Editing a nanobody against a lactose-specific EIIA protein

The target is the PTS system lactose-specific EIIA component from Bacillota.

Target sequence: MDTYPDMVSFSILKNARQAKDLAYKALKKAKDGELEEARRLLSISDAACSAAQQAETELLTFDMTGREHVREHSRDHLMSSILATELVHEMVEKYHSEND

Starting nanobody, numbered sequentially along the chain: EVQLVESGGGLVKPGGSLRLSCAASGFTFFLFQMAWFRQAPGKEREFVSAIRLSGGTKYVDSVKGRFTISRDNAKNSLYLQMNSLRAEDTAVYYCAASRRFSYSADDVDYWGQGTLVTVSS

Backbone model:
Amino acid sequence: MDTYPDMVSFSILKNARQAKDLAYKALKKAKDGELEEARRLLSISDAACSAAQQAETELLTFDMTGREHVREHSRDHLMSSILATELVHEMVEKYHSEND
Amino acid sequence: EVQLVESGGGLVKPGGSLRLSCAASGFTFFLFQMAWFRQAPGKEREFVSAIRLSGGTKYVDSVKGRFTISRDNAKNSLYLQMNSLRAEDTAVYYCAASRRFSYSADDVDYWGQGTLVTVSS
Repeated sequence: MDTYPDMVSFSILKNARQAKDLAYKALKKAKDGELEEARRLLSISDAACSAAQQAETELLTFDMTGREHVREHSRDHLMSSILATELVHEMVEKYHSEND
Repeated sequence: EVQLVESGGGLVKPGGSLRLSCAASGFTFFLFQMAWFRQAPGKEREFVSAIRLSGGTKYVDSVKGRFTISRDNAKNSLYLQMNSLRAEDTAVYYCAASRRFSYSADDVDYWGQGTLVTVSS
């Protein structure tokens, strides 16, 4: 990937992957009762999601004619990671409630 | 250019209803958490309601059961149905978009211009 829009697209995918991996790790920590660590991992996951979304917004400023599938692929992965992070946030709150 | 344009504000009697709308453009609407904030004269802007990508919602306690937030991703639009309005609901209502899982005004990325809601006899 030698062009700047391709580099931005890979950055979206990389950050989206990291966010999803961190959300999964946070869920595992919450299941083990390590809620403080789960919340720390979710905070890092949120930052990765935010970075990916900032890059996605930047990608909107480029002419992607003939490369729409690259933009759509990046958006699909980003959407999946945001949803995963949102769901894990809800699950961690549920484990907190059960530990009270 | 990012734009959030609110409409539907106005003057209404206590117990009445209004529906606020927010039209969004310039960003990928369905990826964002959308929210309503409000600011009464002399007060800080406060959280009212949010709707997440998943469709999950949150409300400040004072509006639960009276206000309903919704979004239409096909129309890039956010809504707030406001029922059983009270004088304390008088404020400028702002549409907000955020990349973060947060209900703080400090984490809002884009703001609308606001629409005035006045609840008075």

All structures and binding outcomes here are computed predictions, not measurements.

The first candidate, L31Q in the nanobody's CDR1 loop, is predicted to impair binding severely. L31 nestles against target residues E56, L78, M79 and I82, and its backbone hydrogen-bonds to the target's Q53. Glutamine yields no reliable bound structure, perhaps because its polar amide suits this largely hydrophobic patch poorly.

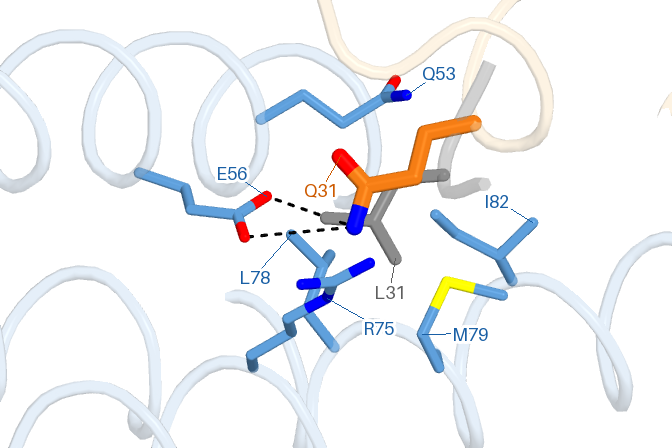
L31Q near target Q53, E56, L78, M79 and I82, with the old side chain gray, the new one orange and target residues blue. Each close-up shows one of several predicted models, with close polar atoms joined by dashes; the text goes by what most predictions agree on, which may be fewer bonds.

With L31F, computed binding also goes far down, and the nanobody cannot be placed with confidence. Phenylalanine is hydrophobic too, so size and shape probably matter here as well.

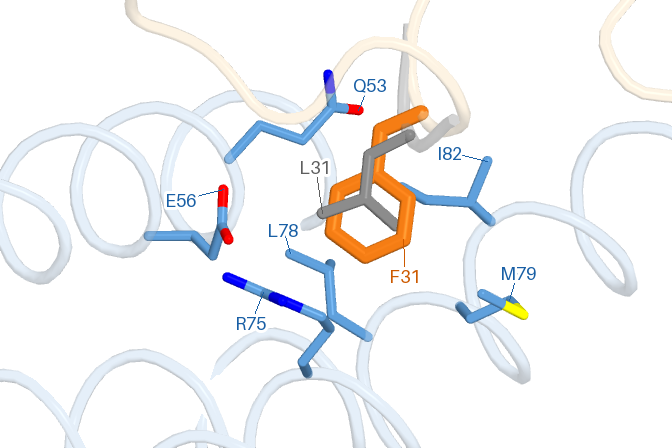
L31F near target L78, M79 and I82.

L31V/R52N/S54N is expected to hurt badly. In the starting design's CDR2, R52 forms a salt bridge with target E90, and S54 hydrogen-bonds to target E86 through both backbone and side chain. The candidate has no dependable pose, and the three effects cannot be separated. The starting design remains the current lead.

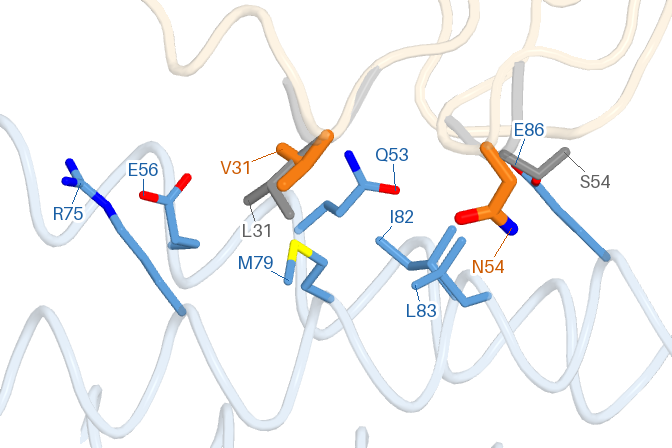
L31V and S54N laid onto the earlier pose, near target Q53, M79, I82 and E86.

Q33R, in CDR1, is predicted to improve binding. Glutamine made no consistent contact, whereas arginine lies against target E86 and forms a salt bridge with it. Its reach and positive charge appear to outweigh the loss of the side-chain hydrogen bond from binder S54 to the same glutamate. This candidate becomes the current lead.

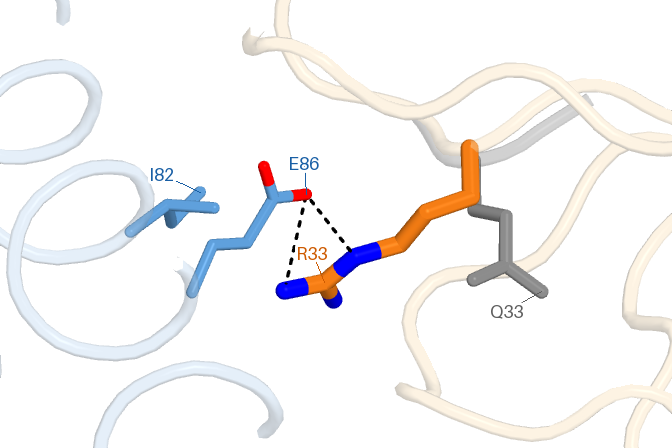
Q33R near target I82 and E86.

Predicted affinity decreases with L53I in CDR2. Leucine touches target M79, I82, L83 and E86, and its backbone hydrogen-bonds to E86. Isoleucine keeps only the M79 and I82 contacts, suggesting that a change of branching alone can disturb how the loop sits.

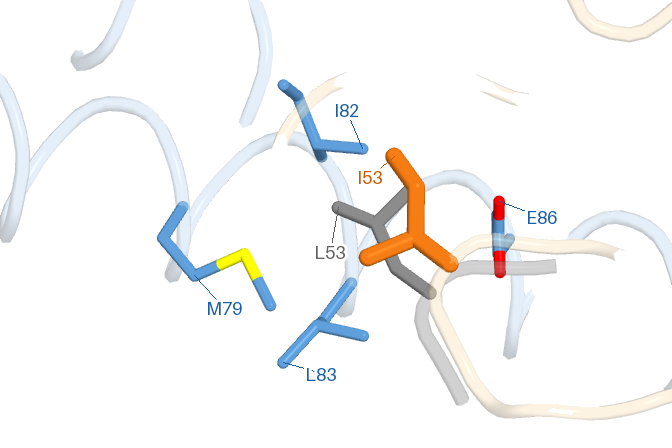
L53I near target M79, I82, L83 and E86.

L31F returns, now alongside R33, and predicted binding is reduced. The ring reaches the same target residues as leucine, but binder T28 and F30 lose contact with target R75, and binder R33 no longer fits closely against target E86. The bulkier side chain may displace its neighbors, at a cost that a new salt bridge from binder R52 to target E93 does not repay.

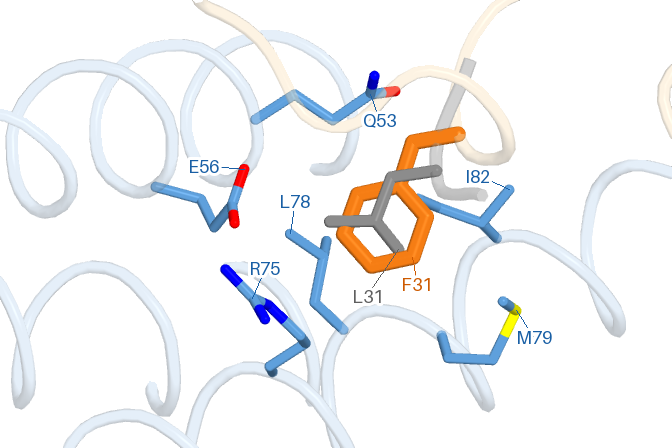
L31F near target E56, R75, L78, M79 and I82.

F32Y/R99K/A105E is predicted to impair binding. In CDR3, R99 lies along target Q53 and Q54 and hydrogen-bonds to T57, while the shorter lysine keeps only Q53. Binder position 32 grazes the target before and after, and 105 has no steady contact either way. That makes R99K the likeliest cause, though it is not tested alone.

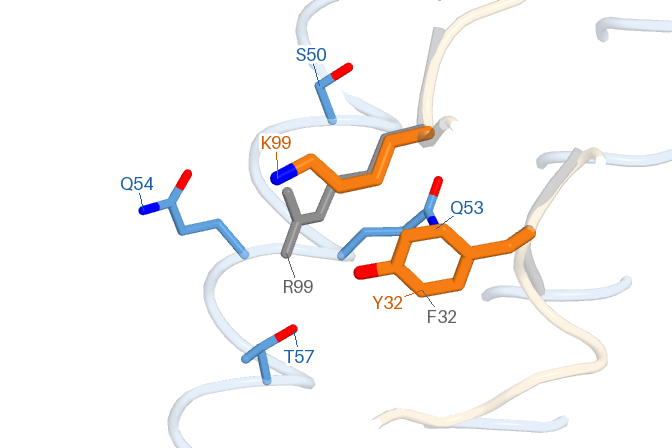
R99K and F32Y near target Q53, Q54 and T57.

For F27Y/T28V/R99K, computed binding goes down sharply, and no trustworthy pose emerges. In the current lead, F27 only brushes target L60, while T28 hydrogen-bonds to target E56 and rests against R75. Valine lacks the hydroxyl for such a bond, which may compound any cost of the other edits.

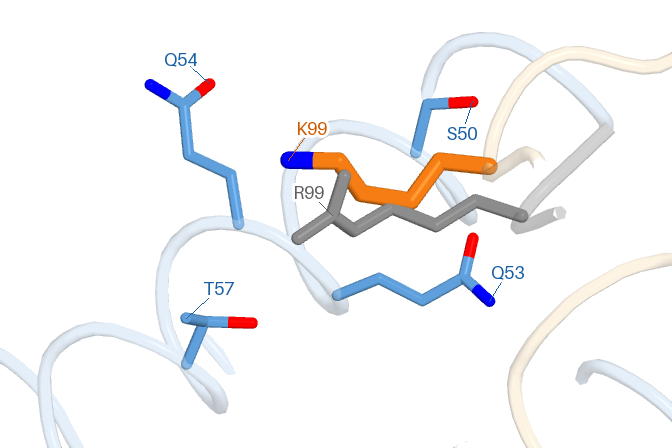
R99K near target S50, Q53, Q54 and T57.

T28H/R33P/R99T greatly decreases predicted affinity. Histidine keeps the hydrogen bond to target E56 and adds contact with L60. Threonine at 99 trades target Q54 and T57 for S50, and binder S54 regains its side-chain bond to target E86. Proline, however, gives up the E86 salt bridge and constrains the backbone, a plausible contributor among the three edits.

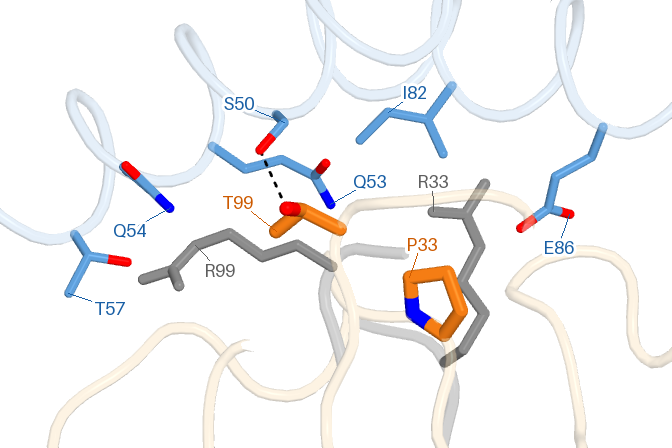
R99T and R33P near target S50, Q53 and E86.

L53H is expected to hurt. Histidine still touches target M79 and I82 and makes its own hydrogen bond to E86, but the backbone bond and the close fit against L83 and E86 disappear. The side-chain bond seems an inadequate substitute.

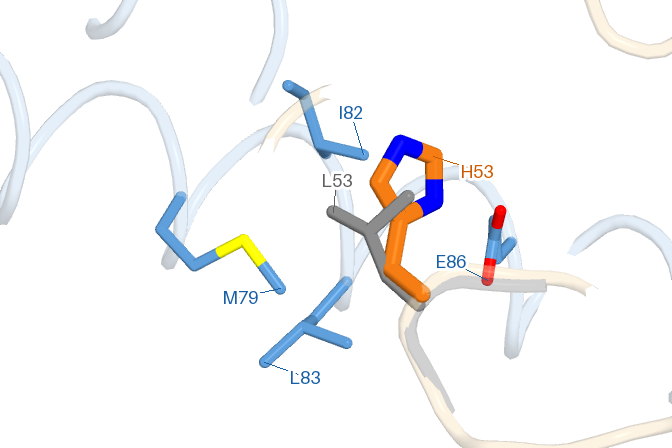
L53H near target M79, I82, L83 and E86.

With T28D/L31F/R99K, predicted binding is greatly reduced, and the pose is too uncertain to interpret. L31F has already fared poorly alone, and aspartate at 28 would bring a negative charge close to target E56, possibly adding repulsion.

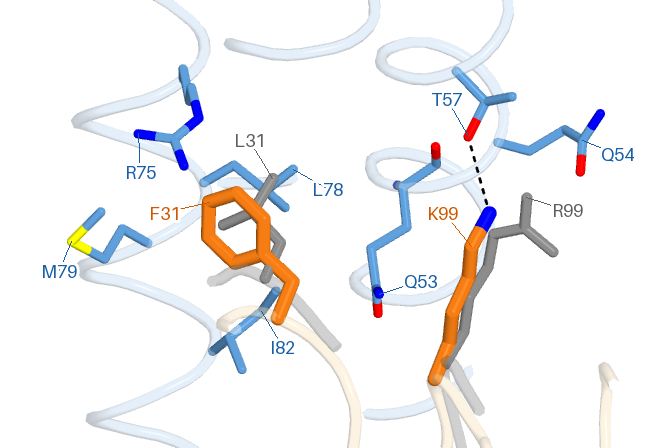
L31F and R99K near target Q53, T57, M79 and I82.

G26H/S54M/R99Y is predicted to impair binding heavily. Binder position 26 stays peripheral, and tyrosine maintains contact with target Q53 and Q54, though without the T57 hydrogen bond. Methionine reaches target L83, but binder residues 53 and 54 both lose their backbone bonds to target E86, and binder R33 sits less snugly against it. This loosening around E86 could explain the decline.

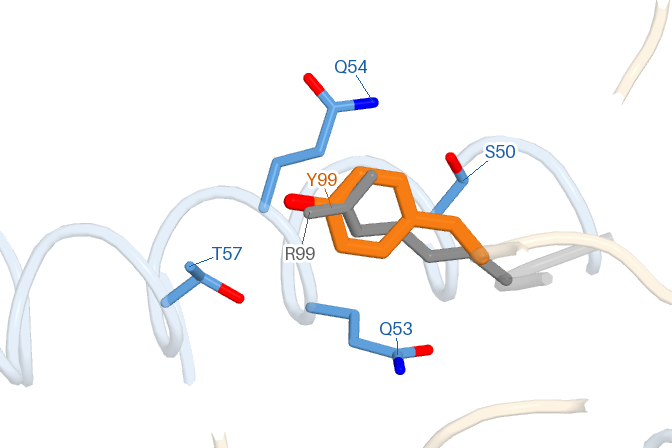
R99Y near target S50, Q53, Q54 and T57.

With L53V, computed binding goes up. Valine gives up packing against target L83 and E86 but keeps M79, I82 and the backbone bond to E86, which isoleucine and histidine both lost. Binder S54 also recovers its side-chain bond to E86, and binder R99 gains contact with target S50. The smaller residue may let CDR2 settle more comfortably against the helix. The current lead now carries Q33R/L53V.

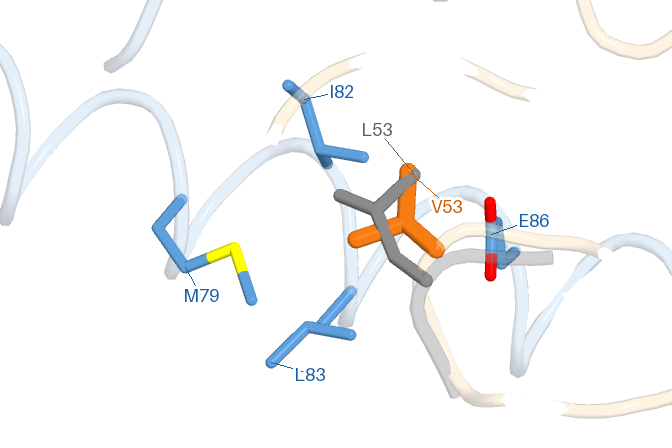
L53V near target M79, I82, L83 and E86.

R52L leaves predicted binding about unchanged. Leucine stays against target E86 but cannot form the salt bridge to E90. Meanwhile, target D46 gains a salt bridge from binder R33 and a backbone hydrogen bond from binder F101. Either the E90 bridge contributes little or these gains offset it. The edit is not carried forward.

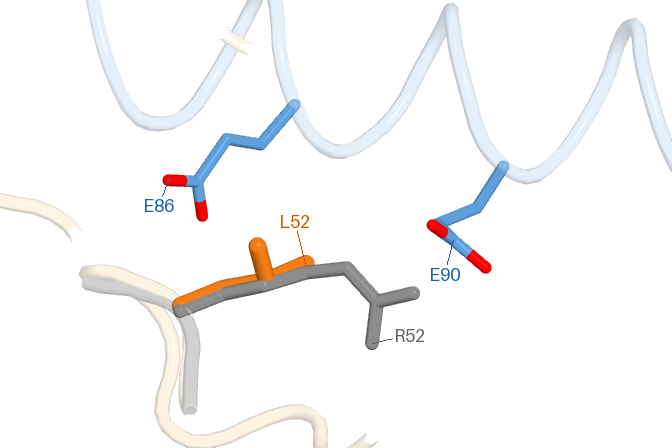
R52L near target E86 and E90.

T28W is expected to hurt substantially. Tryptophan spreads across target E56, L60, R71 and R75, but the hydrogen bond to E56 goes, and binder L31 loses its packing against target Q53, E56 and L78. The large ring appears to win its contacts at the expense of a more valuable neighbor.

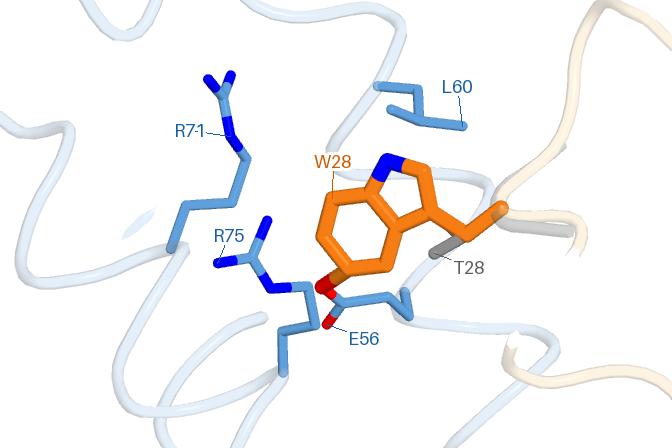
T28W near target E56, L60, R71 and R75.

Predicted affinity increases with F30S/F32V/R99F. Serine largely relinquishes target M79, and valine only skims target Q53. Phenylalanine at 99 covers target S50, Q53 and Q54 without arginine's bond to T57. Elsewhere, binder L31 adds target R75 while losing some contact with Q53, and target D46 gains a salt bridge from binder R100 and a backbone bond from binder F101. Better seating of CDR3 may be responsible, but no single edit can take the credit. All three join the current lead.

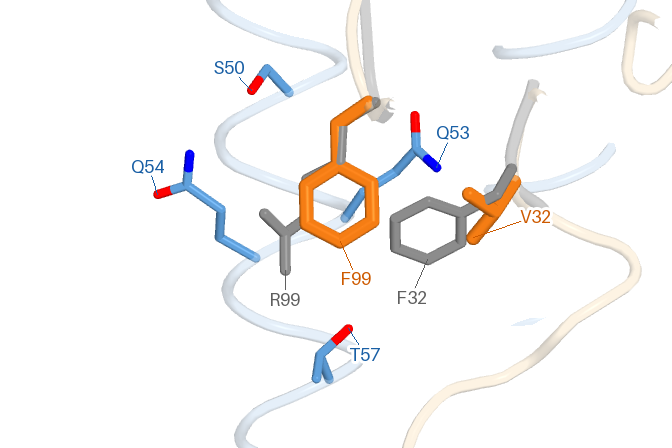
R99F and F32V near target S50, Q53, Q54 and T57.

After F27L, computed binding holds roughly steady. Both side chains merely graze target T57 and L60, consistent with a position at the edge of the interface. The current lead keeps F27.

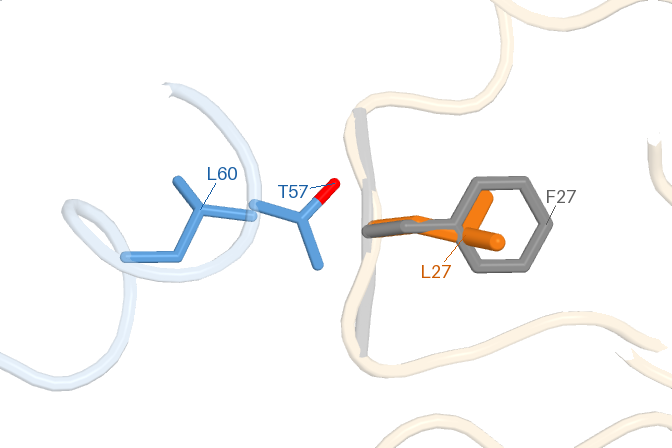
F27L near target T57 and L60.

F27L/V53W/F101E sends computed binding far down. Tryptophan touches target I82 and L83 but loses M79 and E86, including the backbone bond. Binder F101 had rested against target E86 and H89 and bonded to D46, whereas glutamate makes no lasting contact, perhaps repelled by these acidic neighbors. Binder R100 loses its D46 salt bridge too. Since F27L alone was neutral, the other two edits are the likelier causes.

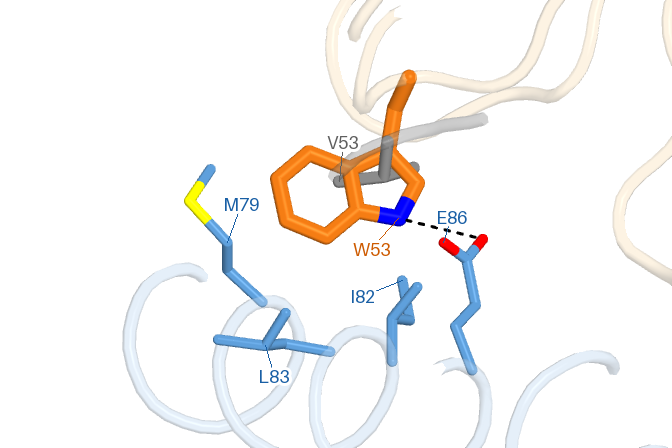
V53W near target M79, I82, L83 and E86.

The best design overall carries F30S/F32V/Q33R/L53V/R99F. Its modeled interface is confident, and its predicted binding is greatly improved over the start.

Final sequence: EVQLVESGGGLVKPGGSLRLSCAASGFTFSLVRMAWFRQAPGKEREFVSAIRVSGGTKYVDSVKGRFTISRDNAKNSLYLQMNSLRAEDTAVYYCAASFRFSYSADDVDYWGQGTLVTVSS

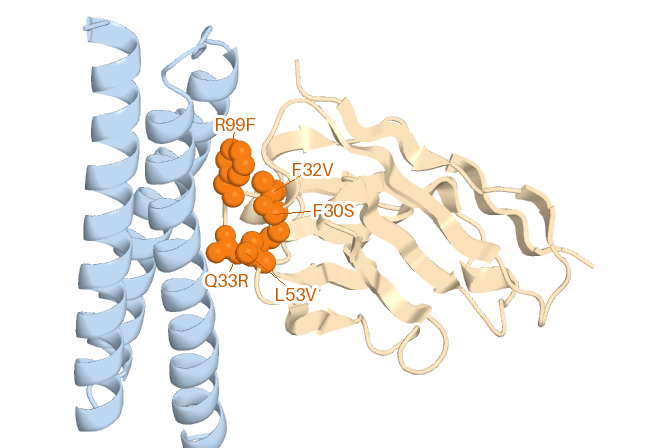
The final complex, with the target pale blue, the binder pale orange and side chains that differ from the start as orange spheres.

The predictions favor a binder that fits the target's helical patch of L78, M79 and I82 while engaging the acidic residues around it. In CDR1, that means leucine at 31, a small hydrogen-bonding threonine at 28 facing target E56, and arginine at 33 pairing with target E86. In CDR2, compact valine at 53 and serine at 54 preserve backbone bonds to that same glutamate. In CDR3, the favored combination puts F99 against target S50, Q53 and Q54, positively charged R100 beside target D46, and aromatic F101 against target E86 and H89. Binder positions 27 and 52 both tolerate leucine.

The predictions disfavor glutamine or phenylalanine at binder position 31, tryptophan at 28, and replacements at 53 that lose the backbone bond to target E86. Proline at 33, lysine at 99 and glutamate at 101 also look unpromising, though each appears only alongside other edits.